Student: The target is a DUF2802 domain-containing protein from Mycobacteriaceae: MDRKTRTDNADAERELANMADGVILTRALAGVAEVQVWKLETLSAAGDDIDDHERVEASAELTMSLCTYSKQVKQMVDSGQSLADIAHLTGLEVDELRLAVSYAP

The starting nanobody, numbered sequentially along its chain, is: QLQLVESGGGLVQAGGSMRLSCAASRNILLNSVGWHRQAPGKQRELVAKILFGVTNYADSVKGRFTISRDNTKNTVYLQMNSLKVEDTAVYYCAAYDLSTGQVYWGQGTQVTVSS

Predicted starting complex, target first:
Amino acid sequence: MDRKTRTDNADAERELANMADGVILTRALAGVAEVQVWKLETLSAAGDDIDDHERVEASAELTMSLCTYSKQVKQMVDSGQSLADIAHLTGLEVDELRLAVSYAP
Amino acid sequence: QLQLVESGGGLVQAGGSMRLSCAASRNILLNSVGWHRQAPGKQRELVAKILFGVTNYADSVKGRFTISRDNTKNTVYLQMNSLKVEDTAVYYCAAYDLSTGQVYWGQGTQVTVSS
């Protein structure tokens, strides 16, 4: 294997790891946002005085995080990765990743 | 609008089991979906939720209740085992709709646990 091919392979491997890290991060952010959305919704249903802006901001955060997560998973698929490859790289379940891809624009 | 319909409630003896269903009017596979309950004279509380296959439960139901979904039927389930009288409540299905940023509620199904 010549030097250019080895360097290209190392660059591709590094880029893939960066993509997987992005998926892990945005999924974690979506989980945090989801907790906040349900907390506020439960309090609102209980009759608590919740600021409408706080609910809207929490909802916006969740929507944005889920969209970003889904888009990043799709980018890995579009780069040639199978769902099984992505699951291995991210530690996520194949069935979840399939759902994320189906949501992506 | 997203519509949710709960079913499966009724009367059951303590120690028994019951399965609730929440049928959605469209695909909700990527939505955060939760079961809530409201007992007489009490505030509505989150019982179980599921997002991306990750589940969470209220402490009072851990080990007894299981939330799951059937992706082919747009349906979320709550399996309730080892039922107690204090589980008596109206159970509501709720889902976060990504396209609107809003939570939609079903009309509820009564669960009554007799001693």

Tutor: All structures and binding effects here are computed, not measured.

Student: The binder's Tyr96 touches target Val37, Ser59 and Leu62, and hydrogen-bonds to Thr63 and the Ser59 backbone. What does threonine in its place do?

Tutor: The predicted effect is negative, so the starting sequence remains the working design. No reliable pose emerges, but threonine is probably too small and polar for this largely hydrophobic patch.

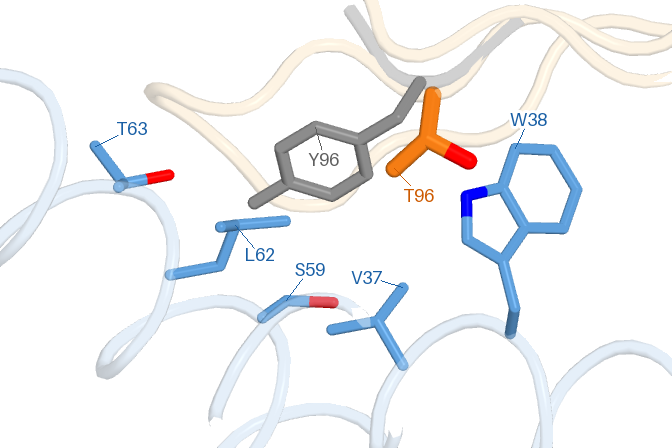
Threonine (orange) in place of Tyr96 (gray), laid onto the earlier pose, with target Val37, Trp38, Ser59, Leu62 and Thr63 (blue). These views use one predicted model apiece and draw its polar contacts as dashes; the text follows the consensus of the predictions, so the two can differ.

Student: What about tyrosine in place of Leu30, which rests against target Leu99 and Tyr103?

Tutor: That has a positive predicted effect and becomes the working design. Tyr30 lies against target Ser102 and Tyr103 and hydrogen-bonds to the Ser102 backbone. Its longer reach may help, though contacts also shift elsewhere.

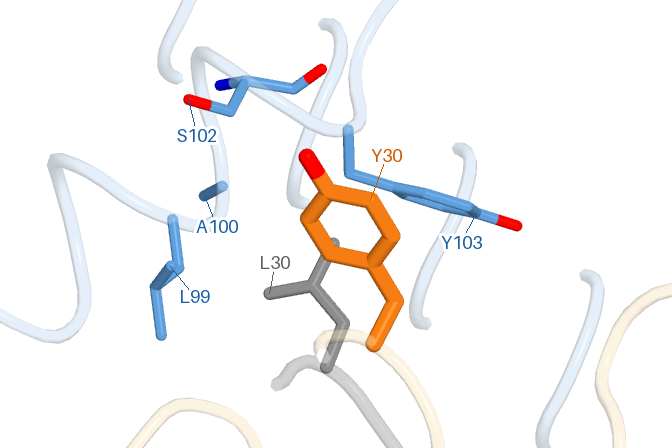
Tyrosine in place of Leu30, with target Leu99, Ser102 and Tyr103.

Student: And alanine in place of Gly101, whose backbone hydrogen-bonds to target Ser59?

Tutor: The predicted effect is negative, so glycine stays. The bond survives, and the contacts don't explain the result. Perhaps the loop needs glycine's backbone freedom.

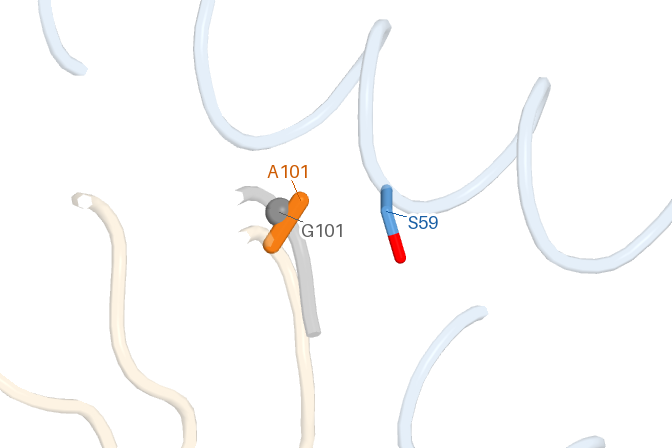
Alanine in place of Gly101, with target Ser59.

Student: Suppose we have serine in place of Lys49, which forms a salt bridge with target Glu34, and isoleucine in place of Tyr96, which contacts target Val37, Ser59, Leu62 and Thr63?

Tutor: The predicted effect is strongly positive, and both enter the working design. Ser49 hydrogen-bonds to target Glu34, while Ile96 nestles against target Val37, Trp38 and Leu62, plausible partners for a branched hydrocarbon. Binder Leu51 and Val54 also gain contacts with target Arg27. This design alone cannot divide the credit between the replacements.

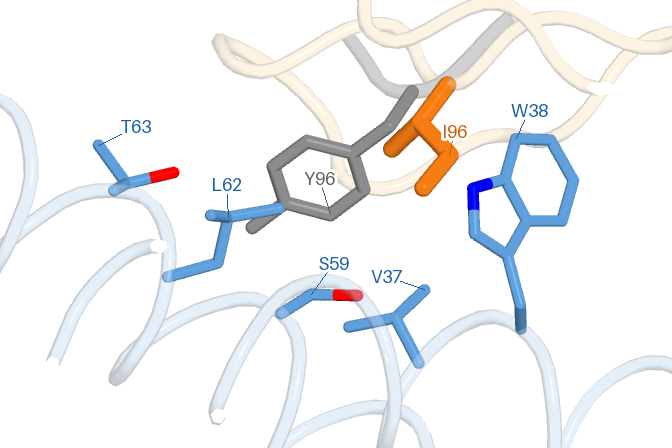
Isoleucine in place of Tyr96, with target Val37, Trp38, Ser59, Leu62 and Thr63.

Student: How does leucine fare in place of Asn56, which only grazes target Val35?

Tutor: It is neutral in the predictions, and asparagine stays. Leucine just brushes target Glu34 and Val35, so the position seems too peripheral to matter much.

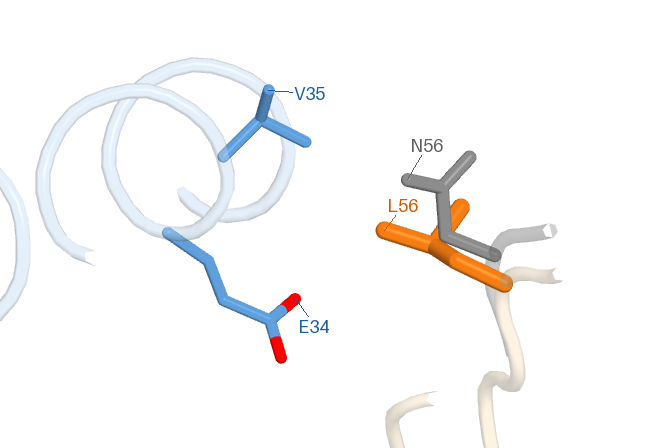
Leucine in place of Asn56, with target Glu34 and Val35.

Student: The binder's Ser32 hydrogen-bonds to target Glu34 and Trp38. What happens with asparagine in its place?

Tutor: A large negative effect is predicted, so serine remains. There is no dependable pose to inspect, but the longer amide may not fit where the small hydroxyl reaches both partners.

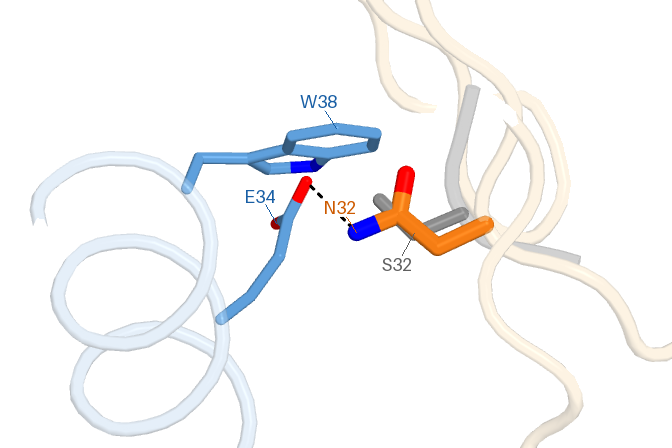
Asparagine in place of Ser32, with target Glu34 and Trp38.

Student: And phenylalanine in place of Tyr30, which hydrogen-bonds to target Ser102 and touches Tyr103?

Tutor: The predicted effect is neutral, and the working design keeps tyrosine. Phenylalanine touches both target residues without the hydrogen bond, suggesting that the hydroxyl is dispensable.

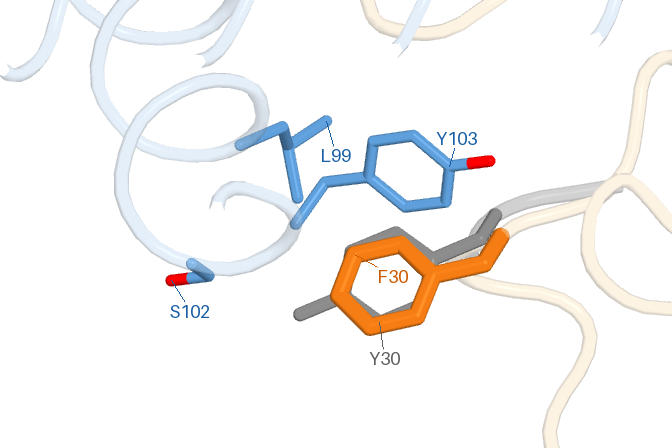
Phenylalanine in place of Tyr30, with target Leu99, Ser102 and Tyr103.

Student: What of arginine in place of Val54, which sits against target Arg27 and Glu96?

Tutor: Its predicted effect is negative, so valine stays. Arginine keeps those contacts and reaches target Leu92, but brings its positive charge close to Arg27. Repulsion probably outweighs the added contact.

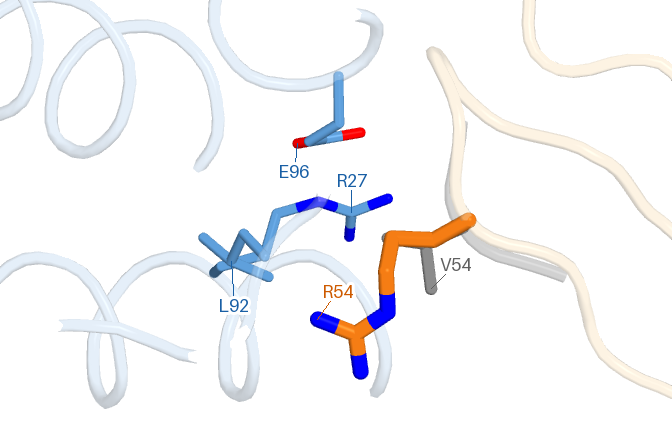
Arginine in place of Val54, with target Arg27, Leu92 and Glu96.

Student: What if lysine returns in place of Ser49, now hydrogen-bonded to target Glu34?

Tutor: The predicted effect is strongly negative, and serine is retained. Lysine restores the salt bridge and touches target Trp38, but the binder's CDR2 loop loses backbone hydrogen bonds to target Arg27 and Glu96, and binder Phe52 leaves target Leu66. Lysine seems to unsettle that loop. This reversal shows that Ser49 matters in its own right, at least alongside Ile96.

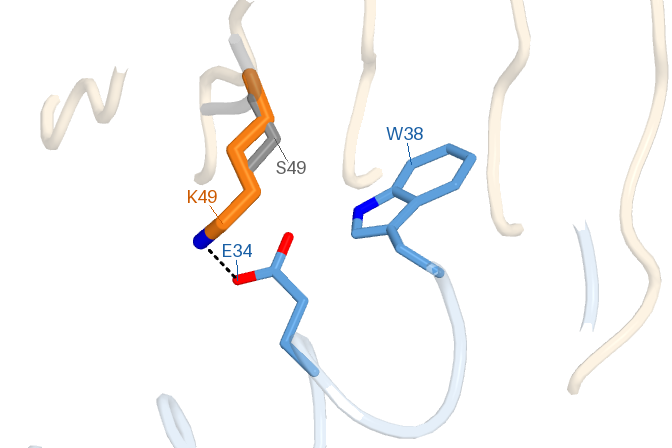
Lysine in place of Ser49, with target Glu34 and Trp38.

Student: The binder's Phe52 touches target Leu66, Tyr69, Glu96, Leu99, Ala100 and Tyr103. How does histidine do in its place?

Tutor: Here the predicted effect is large and negative, so phenylalanine stays. The pose is uncertain, but a smaller, more polar ring probably suits this mostly hydrophobic pocket poorly.

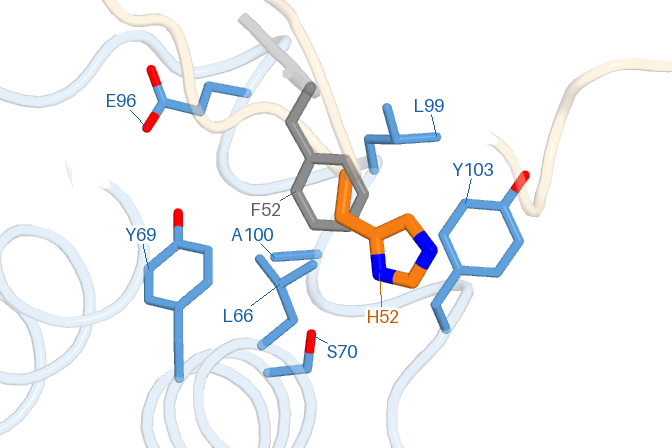
Histidine in place of Phe52, with target Leu66, Tyr69, Glu96, Leu99, Ala100 and Tyr103.

Student: What about lysine in place of Ser49, the partner of target Glu34, together with threonine in place of binder Val103, which touches target Trp38 and Glu41?

Tutor: Together they have a strongly negative predicted effect, and neither is kept. The salt bridge forms, the backbone bond to target Arg27 disappears again, and threonine touches Glu41 but not Trp38. Lysine alone is already costly, so threonine's share is unclear.

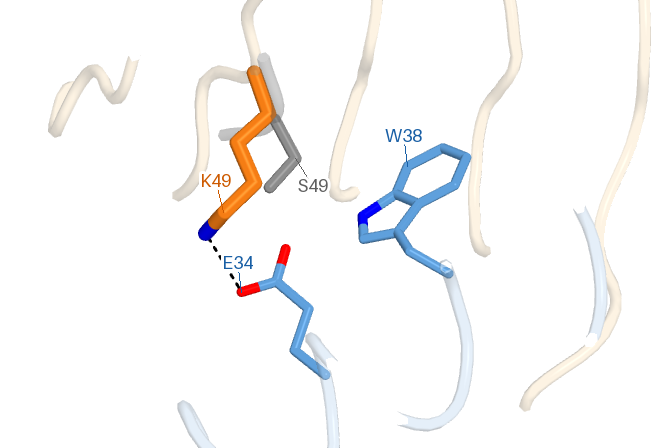
Lysine in place of Ser49, with target Glu34 and Trp38.

Student: The binder's Ala94 rests on target Trp38, which binder Ala95 scarcely reaches. What does phenylalanine in place of each do?

Tutor: The predicted effect is strongly negative, so both alanines remain. No trustworthy pose results. The rings may crowd Trp38 or disturb the nanobody's own fold, and either replacement could be responsible.

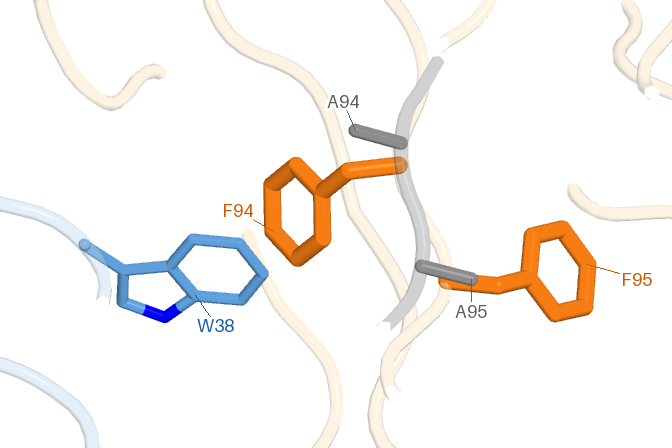
Phenylalanines in place of Ala94 and Ala95, with target Trp38.

Student: And phenylalanine in place of Leu51, which touches target Glu34 and Leu66 and hydrogen-bonds through its backbone to Arg27?

Tutor: A strongly negative predicted effect leaves leucine in the working design. The ring keeps those contacts and adds target Leu62, but hydrogen bonds vanish from binder Ser49 to target Glu34 and from binder Gly53 to target Glu96. The extra bulk probably displaces its neighbours.

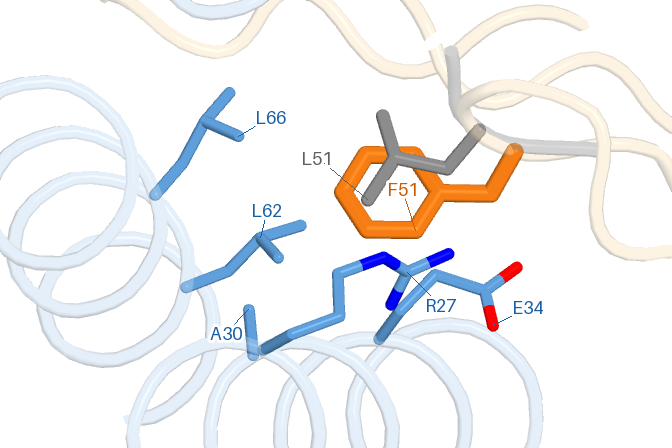
Phenylalanine in place of Leu51, with target Arg27, Glu34, Leu62 and Leu66.

Student: What happens with tryptophan in place of Ser32, hydrogen-bonded to target Glu34 and Trp38, plus methionine in place of Ala94, also against Trp38?

Tutor: The pair's predicted effect is negative, and neither carries forward. Trp32 hydrogen-bonds to target Glu34 and touches Val37, Trp38 and Glu41, while binder Met94 meets Glu41. The pose shifts, losing bonds to target Ser102 and Arg27. The larger side chains may force that movement, though their roles cannot be separated.

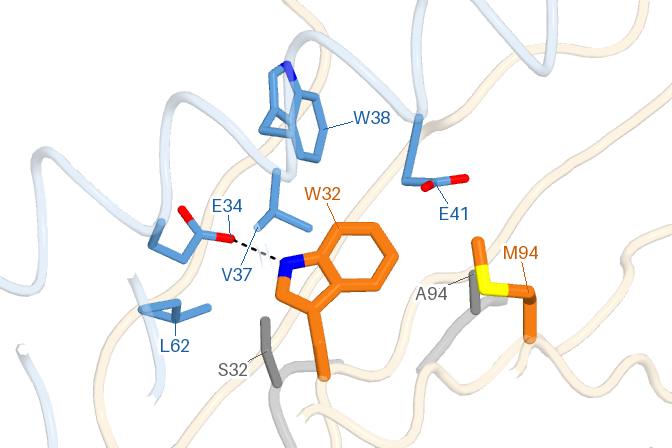
Tryptophan in place of Ser32 and methionine in place of Ala94, with target Glu34, Val37, Trp38 and Glu41.

Student: What if leucine returns in place of Tyr30, which contacts target Ser102 and Tyr103?

Tutor: The predicted effect is neutral, so tyrosine stays. Leucine still touches Tyr103, and binder Leu98 gains contacts with target Leu66 and Tyr103, which may compensate. Tyrosine's earlier advantage apparently depends on the rest of the interface.

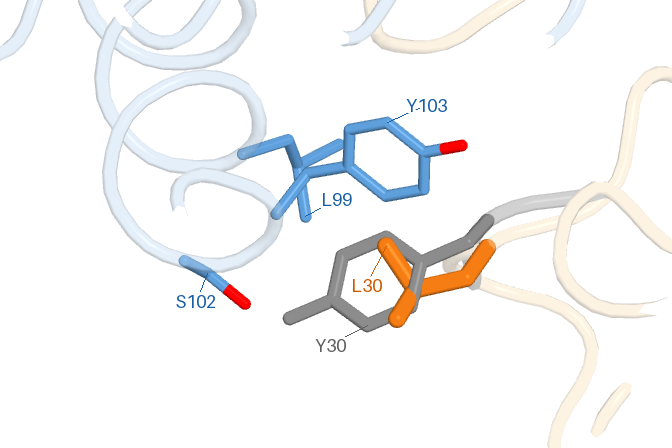
Leucine in place of Tyr30, with target Leu99, Ser102 and Tyr103.

Student: And isoleucine in place of that same Tyr30, with tryptophan in place of Ser49, which hydrogen-bonds to target Glu34?

Tutor: Their predicted effect is about neutral, leaving the working design unchanged. Ile30 touches target Tyr103, and Trp49 spreads across target Glu34, Val35 and Trp38. That packing may make up for the lost bond, so size alone seems not to explain lysine's trouble there.

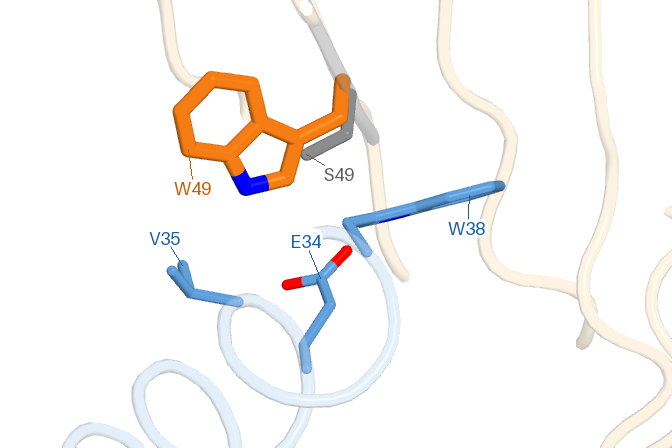
Tryptophan in place of Ser49, with target Glu34, Val35 and Trp38.

Student: Which design comes out best overall?

Tutor: The one with tyrosine in place of Leu30, serine in place of Lys49 and isoleucine in place of Tyr96. Its predicted effect relative to the start is strongly positive, and its interface is modelled with confidence. Its sequence is: QLQLVESGGGLVQAGGSMRLSCAASRNILYNSVGWHRQAPGKQRELVASILFGVTNYADSVKGRFTISRDNTKNTVYLQMNSLKVEDTAVYYCAAIDLSTGQVYWGQGTQVTVSS

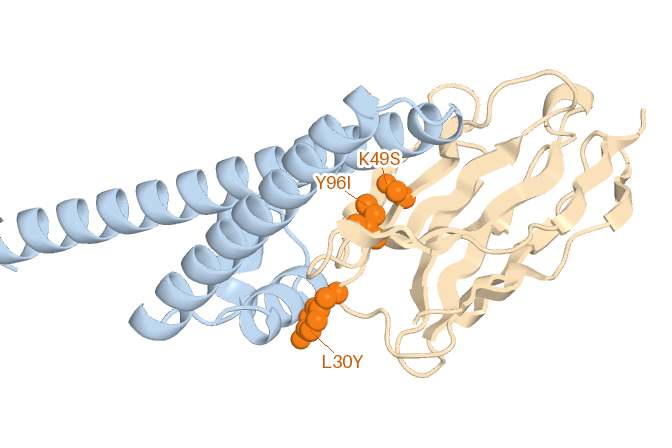
The final complex, with the target pale blue, the binder pale orange and the side chains that differ from the start as orange spheres.

Student: So what does this target want from a binder?

Tutor: The predictions favor well-fitted hydrophobic side chains against its helices: binder Phe52 in the pocket around target Leu66, Tyr69 and Leu99, binder Leu51 beside target Leu66, and binder Ile96 against target Val37, Trp38 and Leu62, although isoleucine's own contribution is uncertain. Near target Glu34 and Trp38, they favor small hydrogen-bonding serines at binder positions 32 and 49, with tryptophan at 49 tolerated alongside Ile30. They also favor keeping the binder's Ala94, Ala95 and Gly101 small, while position 30 accepts several aromatic or aliphatic residues.

On the binder, they disfavor asparagine at 32, histidine at 52, threonine at 96, a bulky ring at 51 and a positive charge at 54, beside target Arg27. They also disfavor lysine at 49, whose salt bridge appears to cost more in neighbouring contacts than it gains.